# Varying an antibody Fv against a Crp/Fnr family regulator

The target was a Crp/Fnr family transcriptional regulator from Bacteroidota, possibly a single domain of it.

Target sequence: MIKSEGSATGADIDQLCALFDRFHPTGKLVRQHLARHVELLSVPKGSLLLRSGTLCTHIYFIKSGLLRGFITEGERDITTWFTVEGEIVAAISSFILQKPTIENIQAVEDCTLLAIAYKDLDELYLKYPSFNITGRKIAELYYTLAENRSFIIRLQKAENKYALFLQHYGHLANRVSQKNIASFLGIATETLSRVRRKASGR

Starting Fv, numbered sequentially along each chain (H: marks heavy-chain residues, L: light-chain residues, and target residues have no prefix): VH: QVQLQESGPGLVKPSETLSLTCAVSGYPIKLLDLLGWIRQPPGKGLEWIGSIIAFDSTYYNPSLKSRVTISVDTSKNQFSLKLSSVTAADTAVYYCAGDTNFSSEFVNWGQGTLVTVSS VL: QSVLTQPPSVSAAPGQKVTISCSGSSSNSGDYSVSWYQQLPGTAPKKLIYDDSKRPSGIPDRFSGSKSGTSATLGITGLQTGDEADYYCGTVDDDLTVVFGGGTKLEIK

The two are predicted to dock like this:
């Protein structure tokens, strides 16, 4: 059961600002706005943070845990992405366009998230022009990451898919199921097992 | 519990390239980790050399930018420093440092390693 | 080119209080968070203060930080002989360039 824990703590806001500072130094007024509007959420393992057909009203920062995105095609569960601590996550087209998503977002582990609503984030962009530098650089980074996922999916050889997966996702590979990795790569779980053994020389 | 440890030659000849590696243990390097190098000449203060934001960007001290390269090797869970065309002025204790949990910059430090530039 | 200016040294007796100043500009310490680091002889720096005034876990409350305008101050009360060290302020500027002050040597006499 997803639970709002109330307003984010000062330490939580420090952590979020540390992320933003990777892109452009965060001013005091932006920090104060975040402190007023950012909420803390707990999401139990297995719970859906977002269901297909609903509106993505918030963007999230992962304090702890691991989330996956997936879509369904009939009865098939197709994993589209993984995210971990220190990352920003949303069903991005739904969040930006404010239209219902085709994605589900699921906690693969128990998660603690910081959340900000669309309009409170939009207010930051309107009131604090330098924060648009942060927003632009974040968007550019995640655009390039989405492009890399497209490349992984389009490769024909499973060995090449797995090698590129480890390059980008090696830090979380032991935290997700082989079923979900195989789904993400668009290969059968048996194929993934064979490729993993060959890559390890086992 | 993240630990950082510098390694590399303690003696480098003038005009050669200083090359150091920082091993990161207890934590796999991931997107947007801050990893950097800071040096301290004997008896002097701290000088930032540069930082890499993992999988995103690299920033260098303008005074060193033309001679410096910082890179990450995720397969070895390490990041490195190369400083070319060294002189005696590059003699210093070299520290690797960073922030891997978004707490504050340079919260984690290695022990430091002395590199002497001498003929 | 950002500069943080610290006094080269300060001294005080055990049990006393000392302050160490760090002067910057609107493009660094004025707009952005200041950190303080302690460097004991022969050791790596250790973060004492972040975000102008906050202490990491394990740092005693006799260490304090404050900032007014572009000037930051580290305060140390109840001085102990083990506090004899070099102290550095640090910040970032608009270009993510990291700037350290020149350092202040604290002598306990």
């Amino acid at each position: 059961m997803i639970k709002s824990e109330g307003s984010a703590t000062g330490a939580d806001i420090d952590q979020l600002c540390a992320l933003f500072d990777r892109f452009h130094p965060t001013g005091k007024l932006v920090r104060q706005h975040l402190a007023r509007h950012v909420e803390l959420l707990s999401v139990p393992k297995g719970s859906l943070l977002l269901r297909s057909g609903t509106l993505c009203t918030h963007i999230y920062f992962i304090k702890s845990g691991l989330l996956r995105g997936f879509i369904t095609e009939g009865e098939r569960d197709i994993t589209t992405w993984f995210t971990v601590e220190g990352e920003i996550v949303a069903a991005i087209s739904s969040f930006i366009l404010q239209k219902p998503t085709i994605e589900n977002i699921q906690a693969v582990e128990d998660c603690t998230l910081l959340a900000i609503a669309y309009k409170d984030l939009d207010e930051l962009y309107l009131k604090y022009p330098s924060f648009n530098i942060t927003g632009r650089k974040i968007a550019e980074l995640y655009y390039t990451l989405a492009e890399n996922r497209s490349f992984i999916i389009r490769l024909q050889k499973a060995e090449n898919k797995y090698a590129l997966f480890l390059q980008h996702y090696g830090h979380l590979a032991n935290r997700v199921s082989q079923k979900n990795i195989a789904s993400f790569l668009g290969i059968a779980t048996e194929t993934l097992s064979r490729v993993r053994r060959k890559a390890s020389g086992r | 519990q993240v630990q950082l440890q510098e390694s590399g030659p303690g003696l480098v000849k003038p005009s050669e390239t200083l090359s150091l590696t920082c091993a990161v243990s207890g934590y796999p390097i991931k997107l947007l980790d801050l990893l950097g190098w800071i040096r301290q000449p004997p008896g002097k203060g701290l000088e930032w050399i540069g930082s890499i934001i993992a999988f995103d960007s690299t920033y260098y001290n303008p005074s060193l930018k033309s001679r410096v390269t910082i890179s990450v090797d995720t397969s070895k869970n390490q990041f490195s420093l190369k400083l070319s065309s060294v002189t005696a002025a590059d003699t210093a204790v070299y520290y690797c440092a960073g922030d891997t949990n978004f707490s504050s910059e340079f919260v984690n430090w290695g022990q430091g390693t002395l590199v002497t530039v001498s003929s | 080119q950002s500069v943080l200016t610290q006094p080269p040294s300060v001294s005080a007796a055990p049990g006393q209080k000392v302050t160490i100043s760090c002067s910057g500009s609107s493009s660094n310490s004025g707009d952005y968070s200041v950190s303080w680091y302690q460097q004991l002889p022969g050791t790596a720096p250790k973060k004492l203060i972040y975000d102008d005034s906050k202490r990491p876990s394990g740092i005693p409350d006799r260490f304090s930080g404050s900032k007014s305008g572009t000037s930051a101050t580290l305060g140390i009360t109840g001085l102990q002989t083990g506090d004899e060290a070099d102290y550095y302020c640090g910040t970032v500027d608009d270009d993510l360039t990291v700037v350290f002050g020149g350092g202040t040597k604290l002598e306990i006499k």

All structures and binding outcomes described here were computed rather than measured.

## Round 1: H:L32M

H:L32M, in CDR-H1, was expected to improve binding over the starting design. The leucine had rested against target residues L19, F23 and L141, with a backbone hydrogen bond to R22. Methionine kept all of these and also reached G86, E87 and Y142. Its longer, unbranched side chain probably fitted further into this largely hydrophobic pocket.

Nearby, H:I53 met F23 and H:A54 met L141, while H:L31 left L141, H:L34 eased away from R22, and H:K30 lost its hydrogen bond to the E85 backbone. This variant became the parent, the best design so far and the basis for further changes.

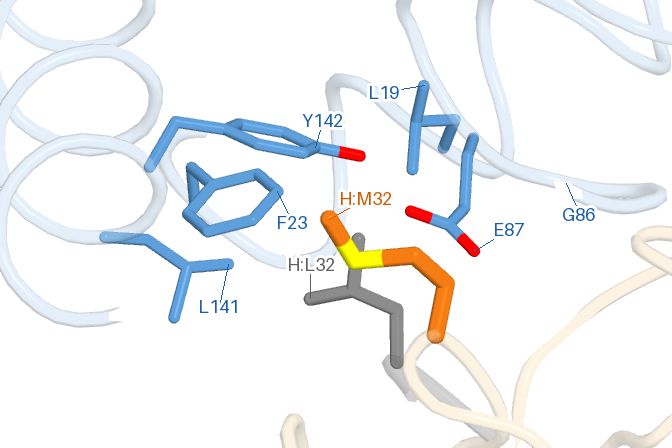
H:L32M is shown with the old side chain in gray, the new one in orange, and target residues L19, F23, G86, E87, L141 and Y142 in blue. These views use one predicted model apiece and draw its polar contacts as dashes; the description keeps to bonds found in a majority of the models.

## Round 2: H:M32Y

For H:M32Y, the model predicted greatly impaired binding. No reliable bound arrangement emerged, so the tyrosine's contacts could not be assigned. A pocket that accepted leucine and methionine plausibly had no room for a broad, rigid ring with a polar tip. Methionine was retained.

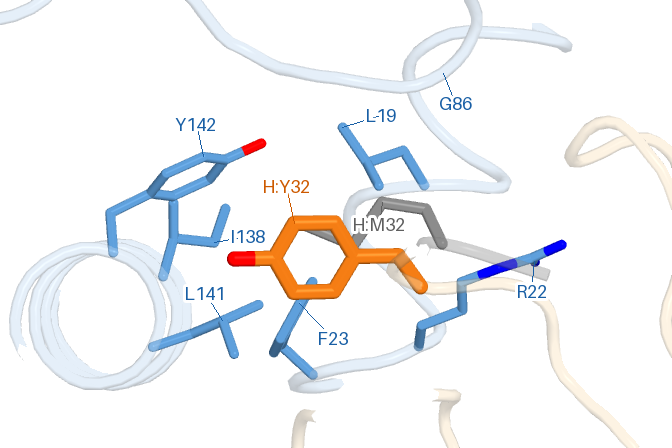
H:M32Y is overlaid on the parent's pose, among target residues L19, R22, F23, G86, I138, L141 and Y142.

## Round 3: H:S57L

For binding to the target, H:S57L was predicted to be beneficial. The serine, in CDR-H2, had made no lasting contact, whereas leucine lay against F23. L:V92 also came into contact with P25. The gain likely came from covering more of an aromatic side chain already flanked by H:M32 and H:I53. The change was carried forward.

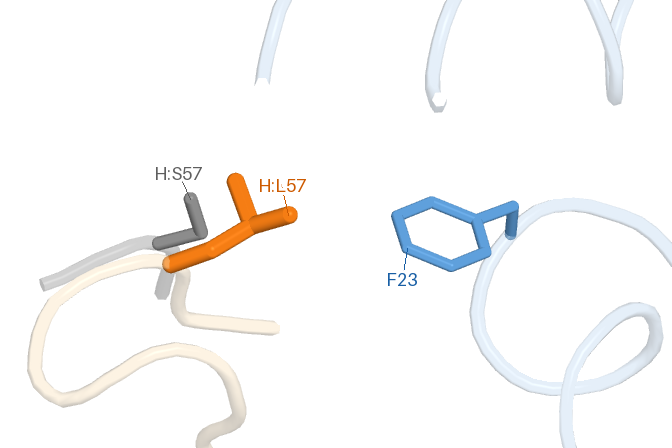
H:S57L is shown beside target residue F23.

## Round 4: H:M32A and H:L34A

Carrying H:M32A and H:L34A, the binder was predicted to interact far more weakly than the parent did, and it could not be placed on the target with confidence. H:M32 had filled the pocket around L19 and L141, while H:L34 had only grazed R22. Emptying the pocket was the more obvious explanation, but H:L34 may have supported the binder's own structure, and the paired changes could not be separated. Both were discarded.

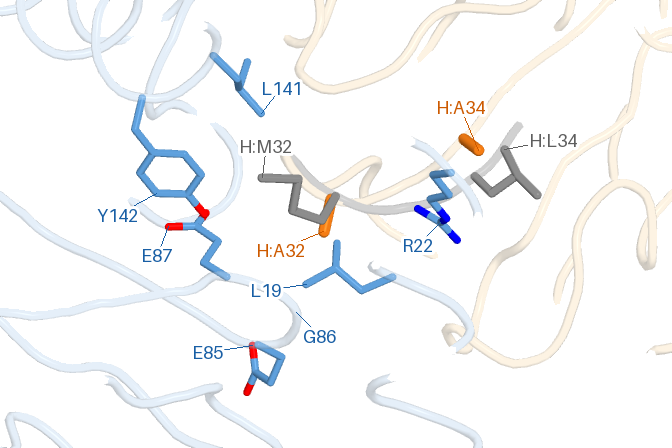
H:M32A and H:L34A are shown with target residues L19, R22, E85, G86, E87, L141 and Y142.

## Round 5: H:L34R and H:I53T

With H:L34R and H:I53T engineered into it, the binder was predicted to be a much looser partner. The new arginine pressed against R22, bringing a positive side chain up to another. Threonine, smaller and more polar than isoleucine, kept the contact with R22 but lost the one with F23. A salt bridge appeared elsewhere, between L:D52 and K28. Charge repulsion, poorer cover of F23, or both could have caused the decline. The parent was kept.

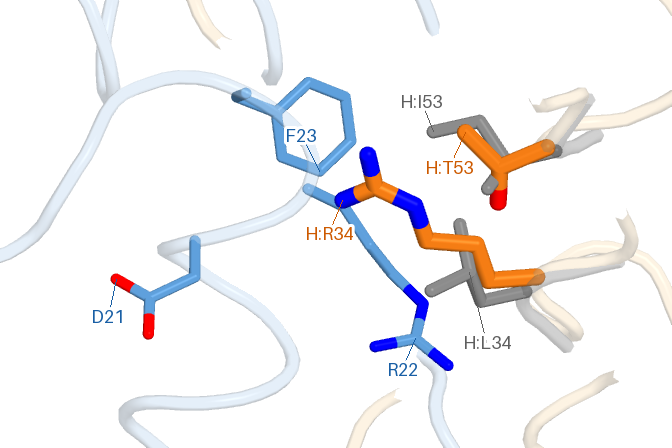
H:L34R and H:I53T are shown near target residues D21, R22 and F23.

## Round 6: H:L34R and L:V92L

H:L34R together with L:V92L was expected to weaken binding greatly. The arginine again lay against R22, with the like charges close together. In CDR-L3, the valine's contact with P25 gave way to a leucine that merely brushed D21. H:K30 gained a salt bridge with E85, and L:D51 lost one with R31.

Arginine at H:34 was common to this round and the previous one, which suggested that it was poorly suited to a place beside R22, although it was never tested alone. Neither change was adopted.

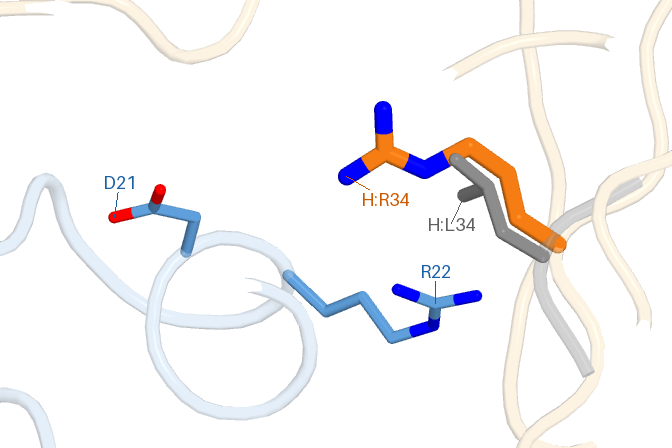
H:L34R is shown next to target residues D21 and R22.

## Round 7: H:I29E

The prediction for H:I29E was severely impaired binding. This CDR-H1 isoleucine had made only glancing contact with H171, yet the glutamate variant had no dependable docked structure. So small a contact could hardly explain the loss. The isoleucine may instead have braced the loop carrying H:M32, a role for which a charged side chain would be ill suited. The change was dropped.

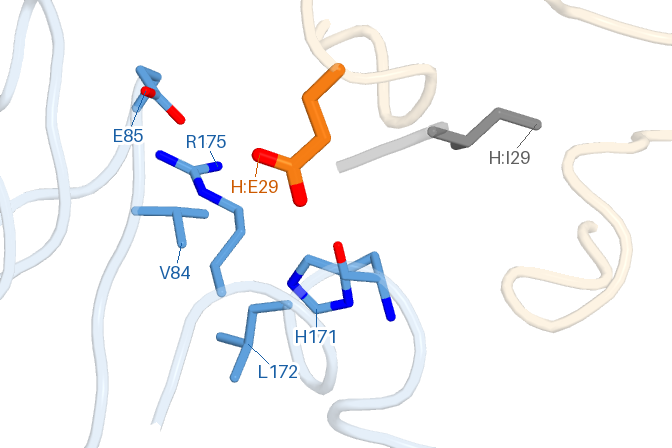
H:I29E is overlaid on the parent's pose, near target residues V84, E85, H171, L172 and R175.

## Round 8: H:F55M

H:F55M, in CDR-H2, was predicted to be detrimental to binding. Phenylalanine had rested on H171, but methionine settled against L141 and L145 instead. H:L31 took up contact with H171 and left E87, and the contacts of H:A54 with L141 and of L:V92 with P25 disappeared. H:K30 formed a salt bridge with E85 but also came close to the positive R175.

A flat ring may have suited the histidine better than a flexible chain did, and the new hydrophobic contacts apparently did not repay the rearrangement. Phenylalanine stayed.

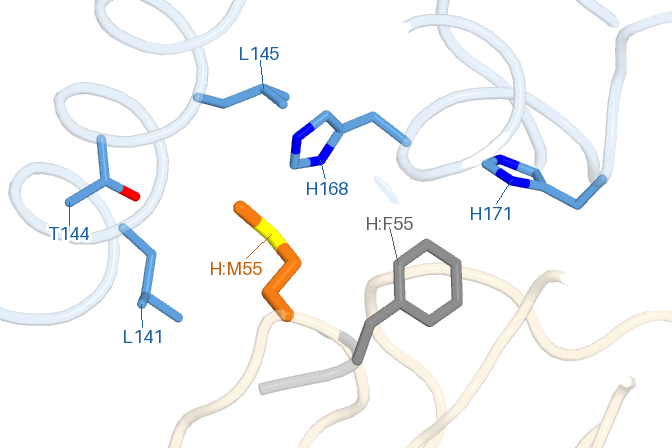
H:F55M is shown with target residues L141, T144, L145, H168 and H171.

## Round 9: H:I29Y

Carrying H:I29Y, the binder formed a modelled interaction far weaker than the parent's, with no trustworthy binding geometry. An acidic residue and a bulky aromatic one had now fared alike at a position that scarcely met the target. Charge alone could not account for both, whereas a need for a compact hydrophobic residue to shape CDR-H1 could. Isoleucine was retained.

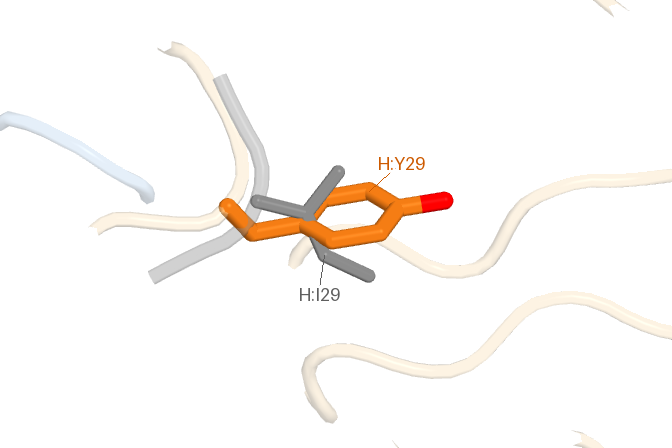
H:I29Y is overlaid on the parent's pose, with no target residue near enough to be drawn.

## Round 10: L:Y32L and L:D94L

Introducing L:Y32L and L:D94L made the binder a tighter partner in the prediction. In CDR-L1, leucine preserved the tyrosine's contact with P25. In CDR-L3, an aspartate that had just skimmed H24 became a leucine that also lay against P25. Meanwhile L:V92 left P25, and L:L96 left both H24 and P25.

Flanking the nonpolar proline ring with leucines, and removing a nearby charge, plausibly made a better fit. Neither change was isolated, so the credit belonged to the pair, and both entered the new parent.

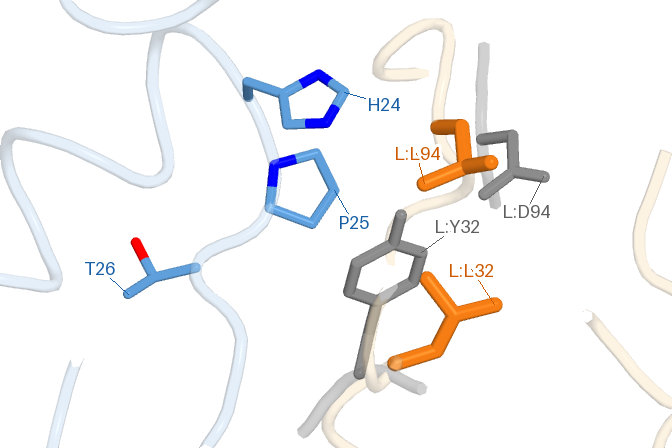
L:Y32L and L:D94L are shown around target residues H24, P25 and T26.

## Round 11: L:L96N

L:L96N was expected to leave binding about as it was. This CDR-L3 leucine had been nestled against R22 and F23. Asparagine instead formed hydrogen bonds with the F23 backbone and with K137. The polar contacts seemed roughly to offset the lost packing, perhaps because such groups must give up bonds to water before they can pair. The parent stood.

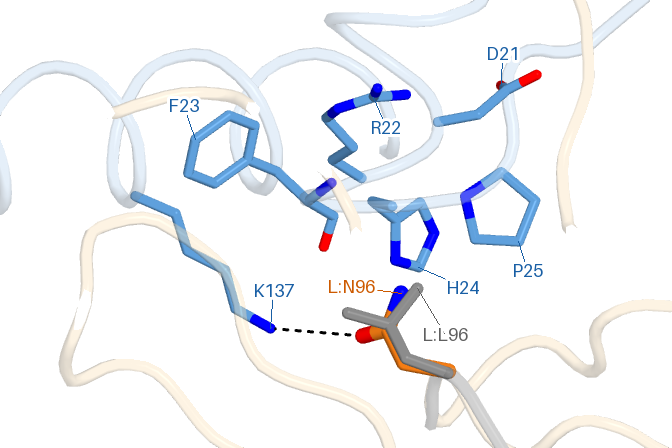
L:L96N is shown with target residues D21, R22, F23, H24, P25 and K137.

## Round 12: H:N101M

For H:N101M, the model indicated essentially unaltered binding. The CDR-H3 asparagine had made a backbone hydrogen bond with Q15, while methionine only grazed that residue. The bond therefore seemed to contribute little, and the longer side chain found no new surface to cover. The change was not taken forward.

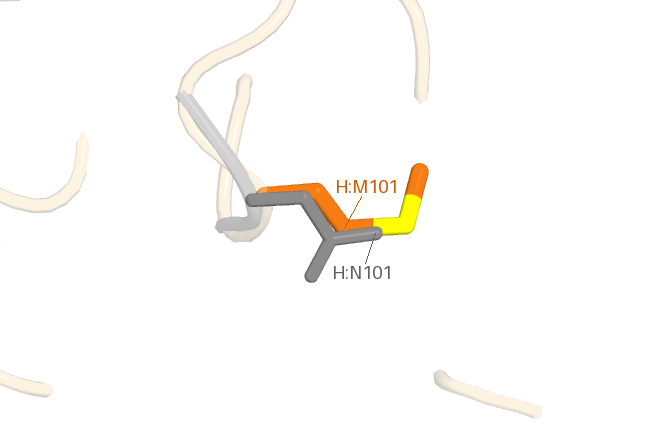
H:N101M is shown with no target residue close enough to appear.

## Round 13: H:S104A and L:L96N

The combination of H:S104A and L:L96N was predicted to be roughly neutral. Neither serine nor alanine at H:104, in CDR-H3, held a steady contact with the target. The asparagine again traded packing for hydrogen bonds with the F23 backbone and K137, and L:L94 lost its contact with P25. The result echoed that of L:L96N alone, and the parent was unchanged.

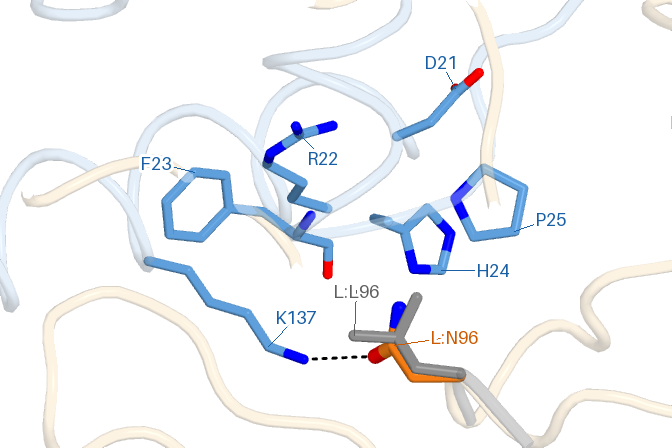
L:L96N is shown near target residues D21, R22, F23, H24, P25 and K137.

## Round 14: H:S104A

Carrying H:S104A alone, the binder showed a computed interaction that about matched the parent's. Neither side chain engaged the target, so removing the hydroxyl presumably mattered little. Serine was kept.

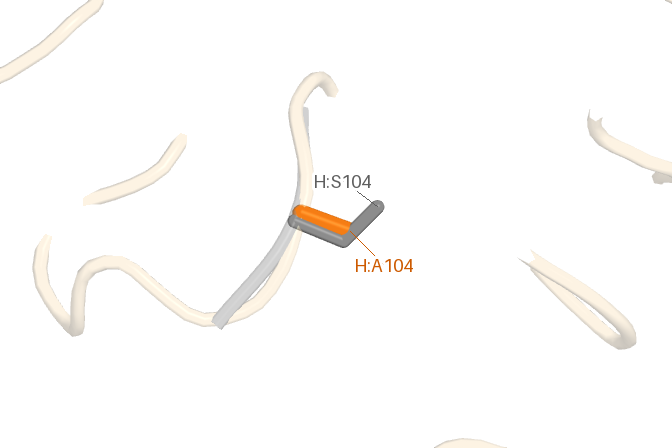
H:S104A is shown with no target residue within drawing range.

## The final design

The best design was the parent established in round 10, carrying H:L32M, H:S57L, L:Y32L and L:D94L. It was predicted to bind far better than the starting Fv, and its interface was modelled with confidence.

Final sequence: VH: QVQLQESGPGLVKPSETLSLTCAVSGYPIKLMDLLGWIRQPPGKGLEWIGSIIAFDLTYYNPSLKSRVTISVDTSKNQFSLKLSSVTAADTAVYYCAGDTNFSSEFVNWGQGTLVTVSS VL: QSVLTQPPSVSAAPGQKVTISCSGSSSNSGDLSVSWYQQLPGTAPKKLIYDDSKRPSGIPDRFSGSKSGTSATLGITGLQTGDEADYYCGTVDLDLTVVFGGGTKLEIK

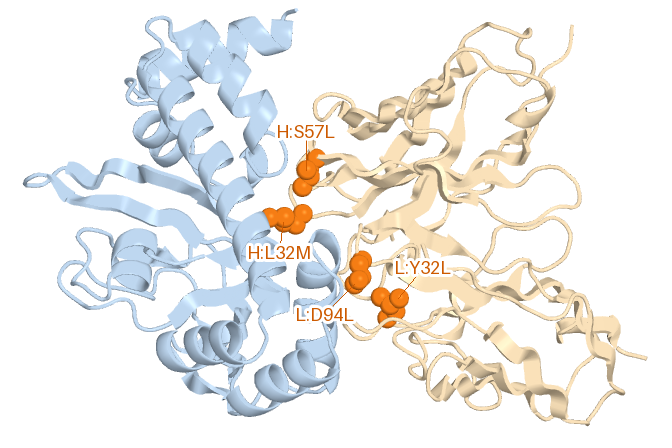
The whole final complex is shown with the target in pale blue, the binder in pale orange, and the side chains that differ from the start as orange spheres.

## What this target wants from a binder

The predictions favored a flexible hydrophobic side chain at H:32, with methionine the best of those tried in the pocket formed by L19, F23, G86, E87, L141 and Y142. They also favored leucine at H:57, although its contact with F23 was no longer evident in the final model, along with paired leucines at L:32 and L:94 against P25 and phenylalanine at H:55 against H171.

Target residue R22 was another focus, held by a salt bridge from H:D99 and by packing from H:I53 and H:F102. The acidic and aromatic side chains at H:99 and H:102 were never varied, so their importance was inferred from contacts alone. The changes tried at L:96, H:101 and H:104 made little predicted difference.

The predictions argued against tyrosine at H:32, glutamate or tyrosine in place of H:I29, and methionine at H:55. Less conclusively, since these came only in pairs, they disfavored alanine at H:32 and a positive charge at H:34 beside R22. Overall, they favored well-fitted nonpolar side chains, while variants that gained salt bridges or side-chain hydrogen bonds showed no advantage.